The starting design was a 125-residue nanobody for which no reliable position could be predicted on its target, adenosylmethionine decarboxylase from an unclassified Candidatus Gracilibacteria bacterium. Nothing was measured in a laboratory: every structure and every effect described here was computed.

The target sequence, possibly a single domain of the protein, was: MKGTHIISDLKEINFKNLKLDEKALKDFLSEIISKNGLTELGNYYHTFGKNNEITAVVALAESHISIHTWPEFSYVSLDIFVCNLKNDNSQKAKNIFYEILKFFGCKKYDYKELKRII

The nanobody began as: QVQLVETGGGLVQAGGSLRLSCAASGRTSSIFIMAWFRQAPGTEREFVALIFGNGVTDYADSVKGRFVISRDNDKNMAYLQMNSLKSEDTAIYYCGAEFLRNGTTQDLYTGIDYWGQGTQVTVSS

Modelled complex:
């Protein structure tokens, strides 16, 4: 197994209660990346228009995390990819997913875990 | 095929404490959430507490500050420490486990895949 890729649609997110901005998301992602022993190499955050839609891509030494928020649809798209070349990081990817569910107050989601193989 | 066995129920005086245990066996490595629910006679089963594999928790409002859920992943155990017990806490307590499943919409509070048999907690005044 070369890597673990988690793809998820987070549904019915209450953005009004969350009061999310770019700084809050950036601080959260940086914290959980460090907490789970992953190395952040760089990031890009962009906030769109009056709907406060946020696009976030975080480059990791172990691959990447991306989050795209859609407040108008109460929806978040989520990609977590970790490399397993030296160590099995699949549990780290799952732990990050759990933290993201809690951060968004998400109670309804779908989930797909893909294995990347050499 | 996971089996869940609850222990630690019993009779306790109001204001007292009780600790429930849930032992999981079988294919436990994939358990995403362990949870406690309870059911009093004539009511629907209600959510009490849940814990993710990484220790993140959530609680029903009625038990916040009184109950603490914990988990030992190495032993495949979940625990519910119940403090300041009230007569309203009298119920059968069920341990539940939820798996992450590919390609299906899931709901954290209604997506329990496996249930234990339950353990009775009775709080007397």

Residues are numbered sequentially along each chain, without an antibody numbering scheme. Each mutant was made from, and compared with, the best design up to that point, called the parent sequence.

The first mutant changed F to S at position 32, in the binder's CDR1 loop, and the modelled interaction got stronger. The nanobody now took a defined position, with S32 against Y98 on a target helix. A small side chain may have eased the approach to that ring. This mutant became the parent sequence.

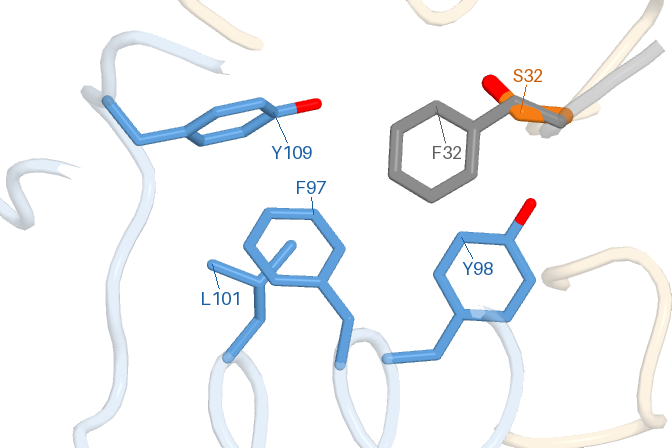
F to S at position 32 near target F97, Y98, L101 and Y109, with the old side chain gray, the new one orange and target residues blue. Throughout, dashed lines are the polar contacts of just the one model drawn; the text counts only contacts that most of the models share.

Changing D to E at both positions 58 and 107 weakened the modelled interaction. In CDR2, D58 had formed salt bridges with target K102 and K107, while D107 in CDR3 only grazed target K107 and K108. The mutant could not be placed reliably and was dropped. Both substitutions kept the charge, so side-chain length probably mattered at one position or both.

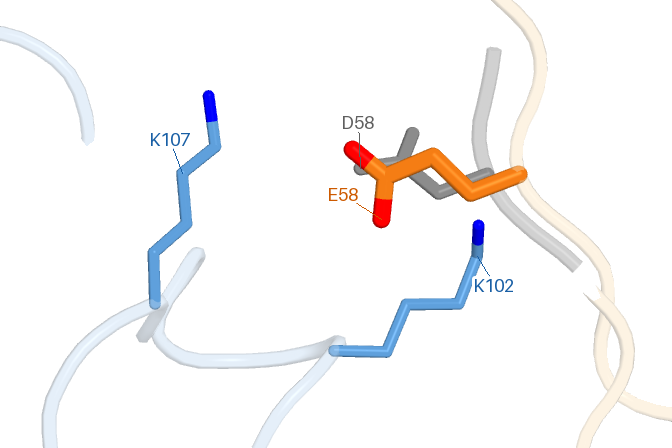
D to E at position 58, with target K102 and K107.

With G to E at position 53 and T to G at position 104, the modelled interaction became much stronger. G53 had hardly reached target Y98, whereas E53 lay against it and hydrogen-bonded to both Y98 and Q91. Binder L100 also gained contact with target K94, while position 104 still only skimmed the surface. The new hydrogen bonds offered a plausible explanation, although neither substitution was tested alone. Both were carried forward.

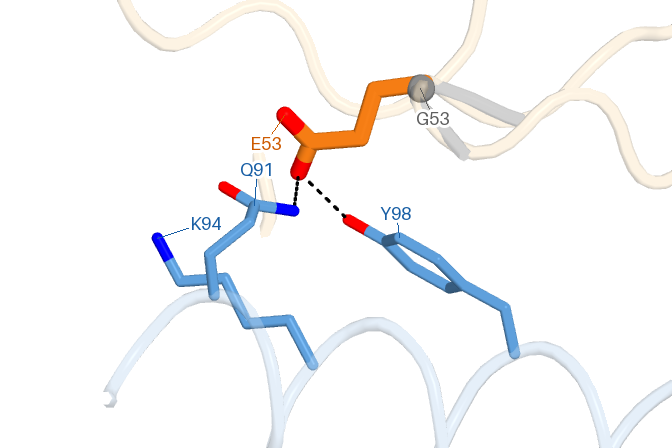
G to E at position 53, with target Q91, K94 and Y98.

Next came N to A at position 54 with F to L at position 99, which gave a weaker modelled interaction and was not kept. N54 had hydrogen-bonded to the backbone of target N95 and rested on N95 and Y98. Alanine, lacking an amide side chain, retained only the packing on N95, and binder S32 and E53 also lost their contacts with target Y98. Binder position 99 made no lasting contact in either form.

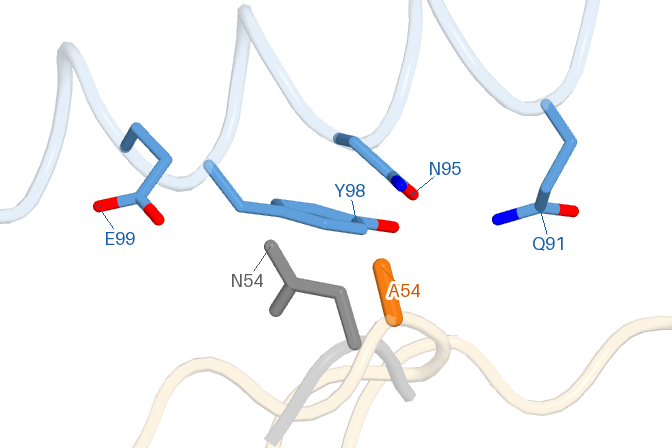
N to A at position 54, with target Q91, N95, Y98 and E99.

Another mutant combined S to F at position 32, N to A at position 54 and Y to E at position 109. The modelled interaction got much weaker, and the nanobody no longer had a dependable placement. Two side chains that had touched target Y98 were replaced at once, which may explain the loss, since binder Y109 had made no consistent contact. The parent sequence stood.

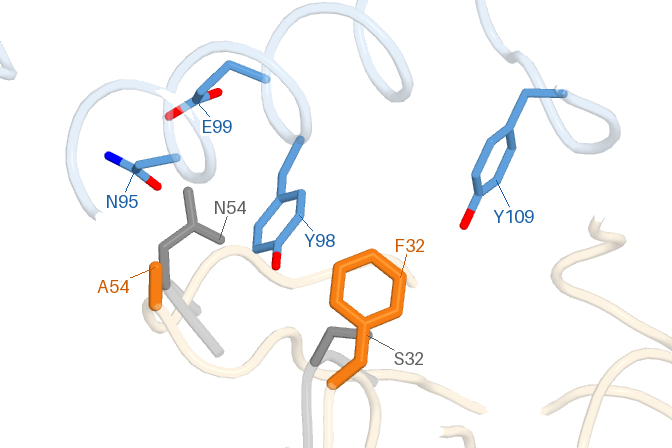
N to A at position 54 and S to F at position 32, with target N95, Y98, E99 and Y109.

Pairing S to F at position 32 with Q to N at position 106 weakened the modelled interaction, and neither was retained. F32 still met target Y98, and N106 kept the packing and backbone hydrogen bond with target Y109. Elsewhere, G104 gained a backbone bond to target Y111, but D58 lost its salt bridge to target K102 and L100 left target K94 and Y98. The larger ring may have shifted how the loops sat.

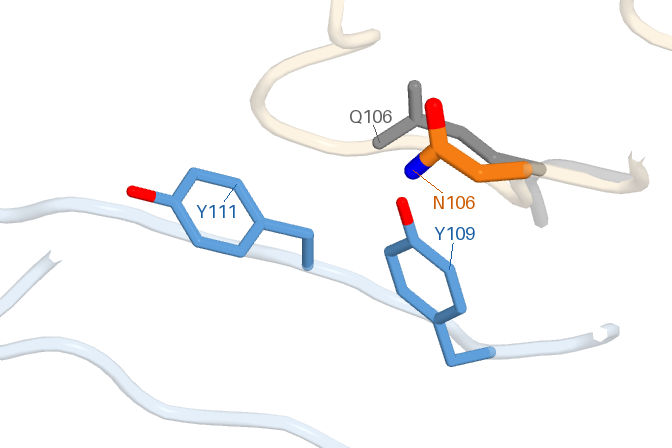
Q to N at position 106, with target Y109 and Y111.

On its own, N to A at position 54 made the modelled interaction weaker. Its bond to the target N95 backbone and its packing on Y98 disappeared, as did the contacts of E53 with target Y98 and the salt bridge from D58 to target K102. The asparagine, which stayed, thus appeared to steady its neighbours in CDR2.

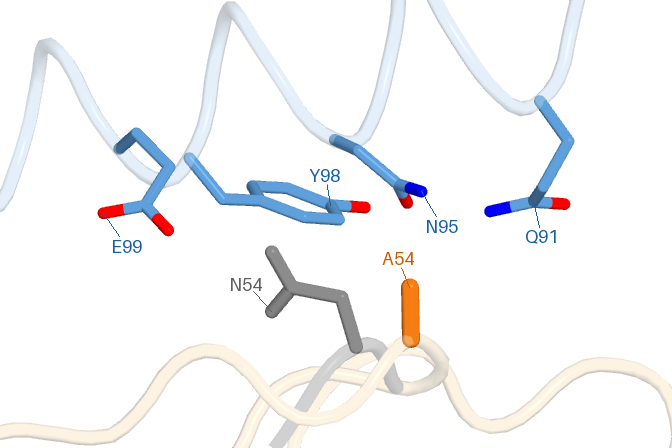
N to A at position 54, with target Q91, N95, Y98 and E99.

Substituting T to A at position 57 left the modelled interaction about the same. This residue hydrogen-bonded to target K102 through its backbone, which alanine could do equally well. Binder Y109 picked up a contact with target K107, but the parent sequence was retained.

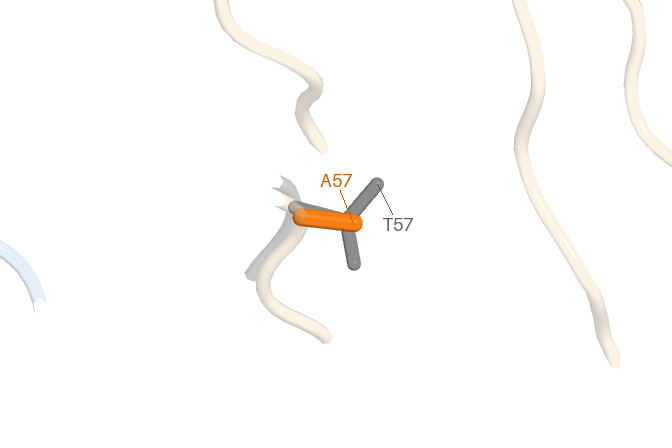
T to A at position 57, with no target residue near enough to be drawn.

After I to T at position 31, the modelled interaction was essentially unchanged, and the substitution was not adopted. Neither side chain consistently touched the target. Binder Y109 gained packing on target K107, while L100 lost its contact with target K94.

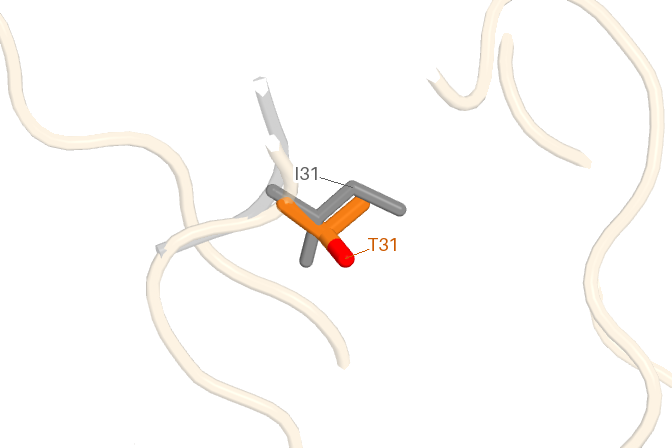
I to T at position 31, with no target residue near enough to be drawn.

The substitution N to D at position 54 weakened the modelled interaction. Aspartate still rested on target N95 and Y98, but it lost the hydrogen bond to the N95 backbone and brought a negative charge close to target E99. Both salt bridges of binder D58 also went. The site seemed to prefer a neutral hydrogen-bond donor over an acid of similar shape, and N54 remained.

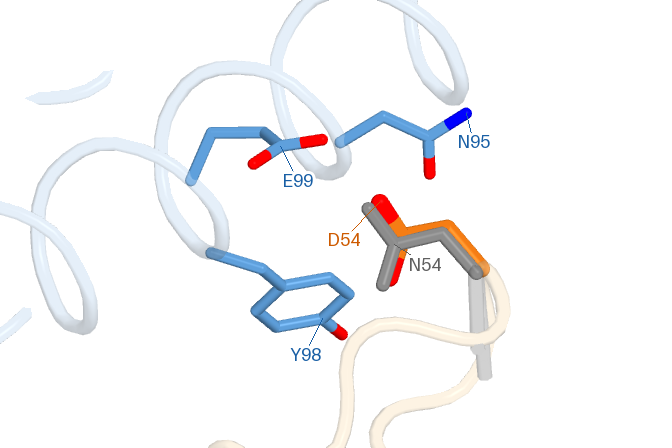
N to D at position 54, with target N95, Y98 and E99.

When F to L at position 52 was joined by T to Y at position 105, the modelled interaction got much weaker. F52 had covered target Y98 and L101, but leucine reached only Y98. Y105 spread over more of the target and kept a hydrogen bond to K11, yet lost those that threonine had made to target D110. Binder E53 also traded its bonds to target Q91 and Y98 for one to N95. Broader packing apparently could not make up for these losses, and the mutant was discarded.

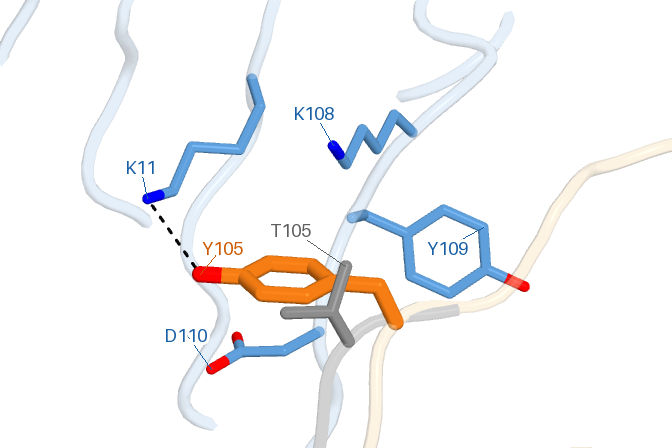
T to Y at position 105, with target K11, K108, Y109 and D110.

A mutant with T to S at position 105 and L to Y at position 108 showed a weaker modelled interaction and was set aside. Serine preserved the hydrogen bonds to target K11 and D110 but, lacking threonine's methyl group, no longer leaned on target K108. Binder Y108 kept leucine's contacts with target K107, although D58 lost its salt bridge to that lysine. Either loss could have contributed.

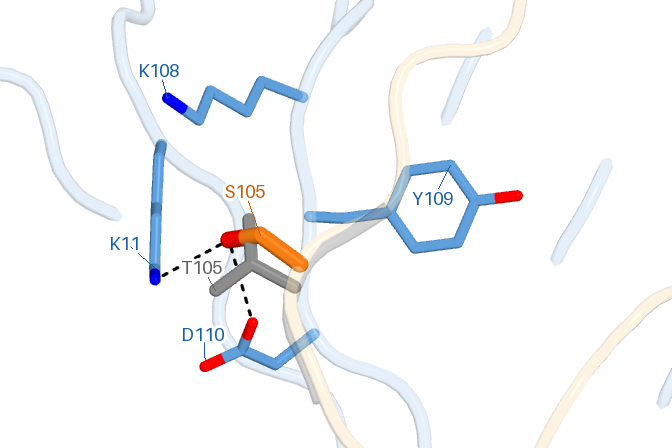
T to S at position 105, with target K11, K108, Y109 and D110.

Three substitutions followed together: S to G at position 30, T to A at position 57 and I to Y at position 112. The modelled interaction became much stronger, and all three entered the parent sequence. Binder positions 30 and 112 had no persistent target contact before or after, and A57, earlier neutral alone, kept its backbone bond to target K102. Binder L108 gained packing on target Y109, and binder Y109 on target K107, while T105 lost its backbone bond to target D110. These small shifts did not readily explain so large a gain.

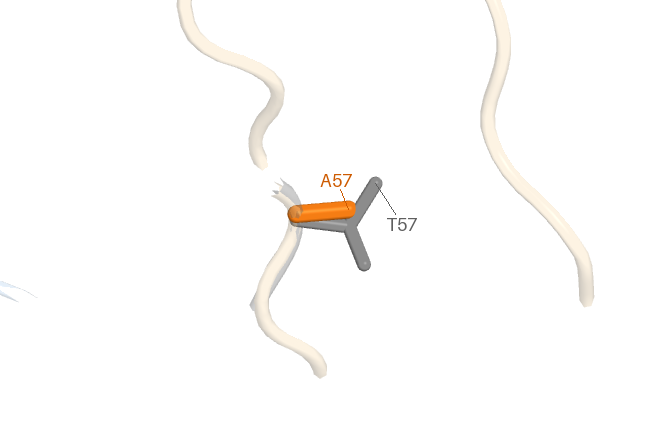
T to A at position 57, with no target residue near enough to be drawn.

Combining F to W at position 52, D to S at position 58 and L to F at position 100 made the modelled interaction much weaker. W52 kept the contacts with target Y98 and L101, but uncharged S58 could form neither lysine salt bridge. L100 had nestled among target K94, F97, Y98, Y109 and Y111, whereas phenylalanine met only Y98 and Y111. Lost charge pairing and a poorer fit were both plausible causes, and nothing was carried forward.

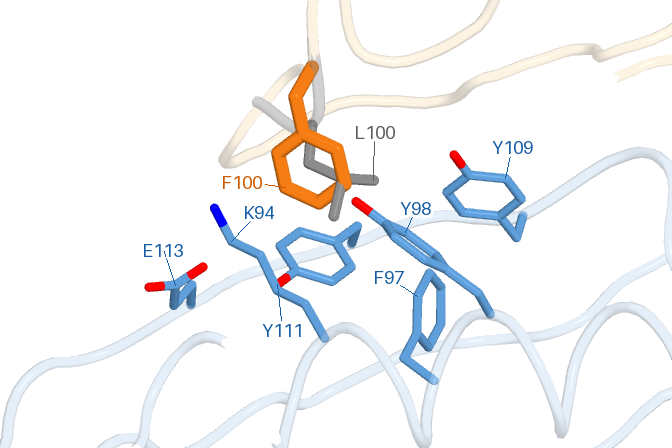
L to F at position 100, with target K94, F97, Y98, Y109 and Y111.

With E to L at position 98 and Y to E at position 109, the modelled interaction got stronger, and both substitutions were kept. Binder L98 just brushed target Y109, where glutamate had made no regular contact. Binder E109 lay against target K107 as tyrosine had, perhaps with some charge attraction, though without a salt bridge. Elsewhere, framework F47 met target K107, T105 regained its backbone bond to target D110, and Q106 added a hydrogen bond to target Y109. The benefit may therefore have been partly indirect.

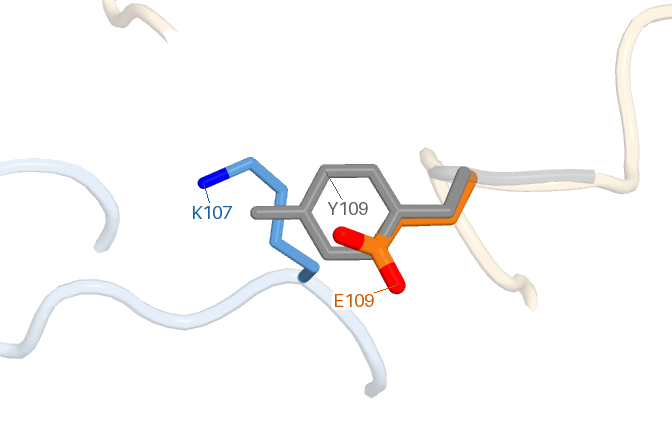
Y to E at position 109, with target K107.

Changing L to Q at position 50 and R to S at position 101 left the modelled interaction much weaker, with no trustworthy placement. L50 had rested on target K107, while R101 had only grazed target Y111. A polar amide may have suited the lysine's hydrocarbon stem less well, but the two effects could not be separated. The parent sequence was unchanged.

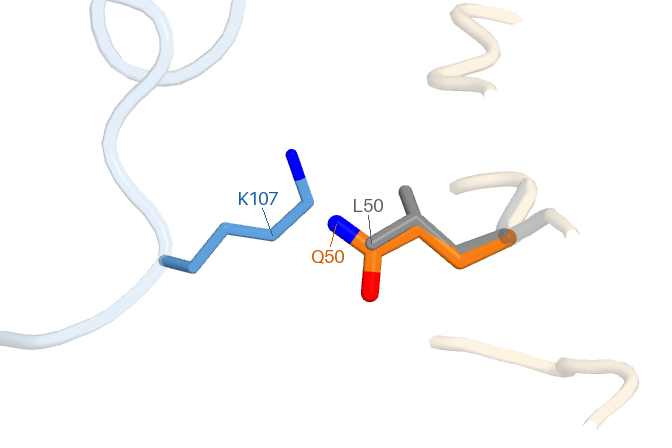
L to Q at position 50, with target K107, shown with the mutant laid onto the parent's pose.

A further mutant carried F to M at position 52, D to N at position 107 and L to Y at position 108. Its modelled interaction was much weaker, and it was dropped. M52 and N107 kept their predecessors' contacts, while Y108 gained packing and a hydrogen bond at target C106 but left target Y109. Target K107 formed a salt bridge with binder E109 and lost its contacts with F47 and L50 and its bridge to D58. The rearrangement around this lysine may have cost more than it returned.

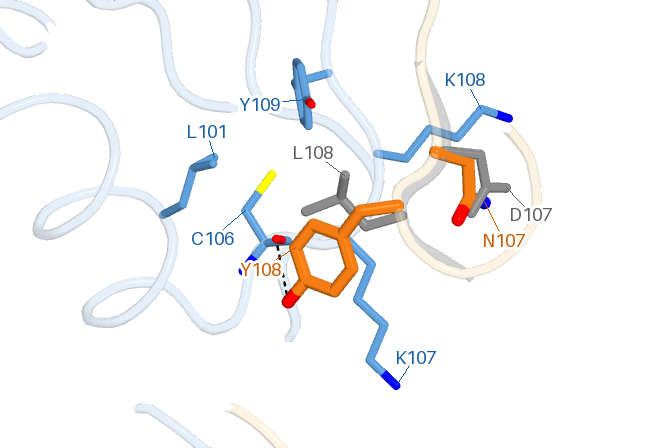
L to Y at position 108 and D to N at position 107, with target C106, K107, K108 and Y109.

Together, F to V at position 52, E to S at position 53 and D to E at position 107 greatly weakened the modelled interaction. V52 touched target N95 and Y98 but no longer L101, and S53 bonded to target Q91 and N95 while giving up Y98. Binder E107 remained peripheral, and F47 and L50 came away from target K107. The shorter CDR2 side chains probably seated the loop differently on the helix. None of the three was kept.

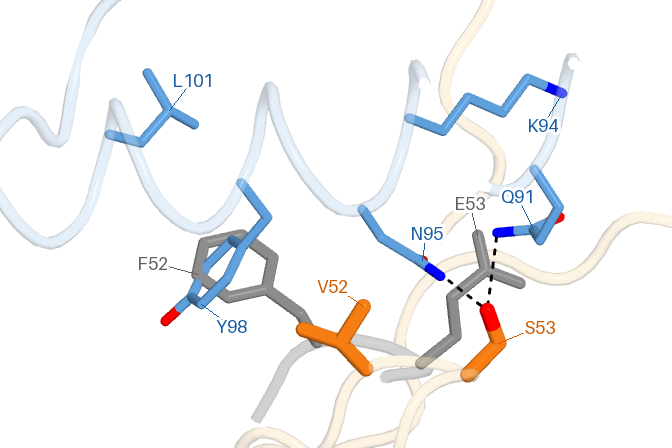
E to S at position 53 and F to V at position 52, with target Q91, N95, Y98 and L101.

The best design overall carried G30, S32, E53, A57, L98, G104, E109 and Y112, and its modelled interaction was much stronger than that of the starting design, with a confidently predicted interface. Its sequence was: QVQLVETGGGLVQAGGSLRLSCAASGRTSGISIMAWFRQAPGTEREFVALIFENGVADYADSVKGRFVISRDNDKNMAYLQMNSLKSEDTAIYYCGALFLRNGGTQDLETGYDYWGQGTQVTVSS

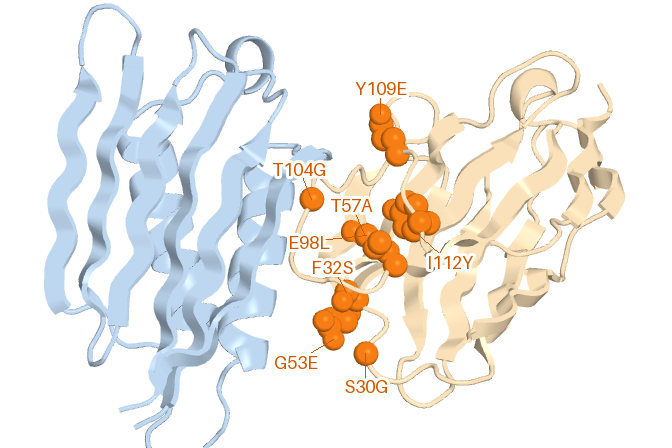
The whole final complex, with the target pale blue, the binder pale orange and side chains that differ from the start as orange spheres.

The predictions favored a binder that held a target helix and a neighbouring strand together. On the helix, they favored phenylalanine at position 52 across target Y98 and L101, glutamate at 53 reaching target Q91 and Y98, and neutral asparagine at 54 beside target N95, with a small serine at 32. Leucine at 100 spanned the aromatic residues of helix and strand. Along the strand, binder G103, Q106 and L108 made backbone hydrogen bonds with target Y111, Y109 and the adjoining loop residue K107, while threonine at 105 bonded to target K11 and D110 and rested on K108. Aspartate at 58 paired with target K102 and K107, and binder F47, L50, L108 and E109 surrounded the latter lysine.

The predictions disfavored alanine or aspartate at binder position 54 and phenylalanine at 32. Mutants that replaced F52, D58, L100, T105, L108 or L50 also fared worse, although each carried other substitutions, so those preferences were less certain. Positions 31 and 57, which offered no steady side-chain contact, tolerated the changes tried. Above all, the predictions favored preserving the contacts around target Y98 and K107 over adding new ones at their expense.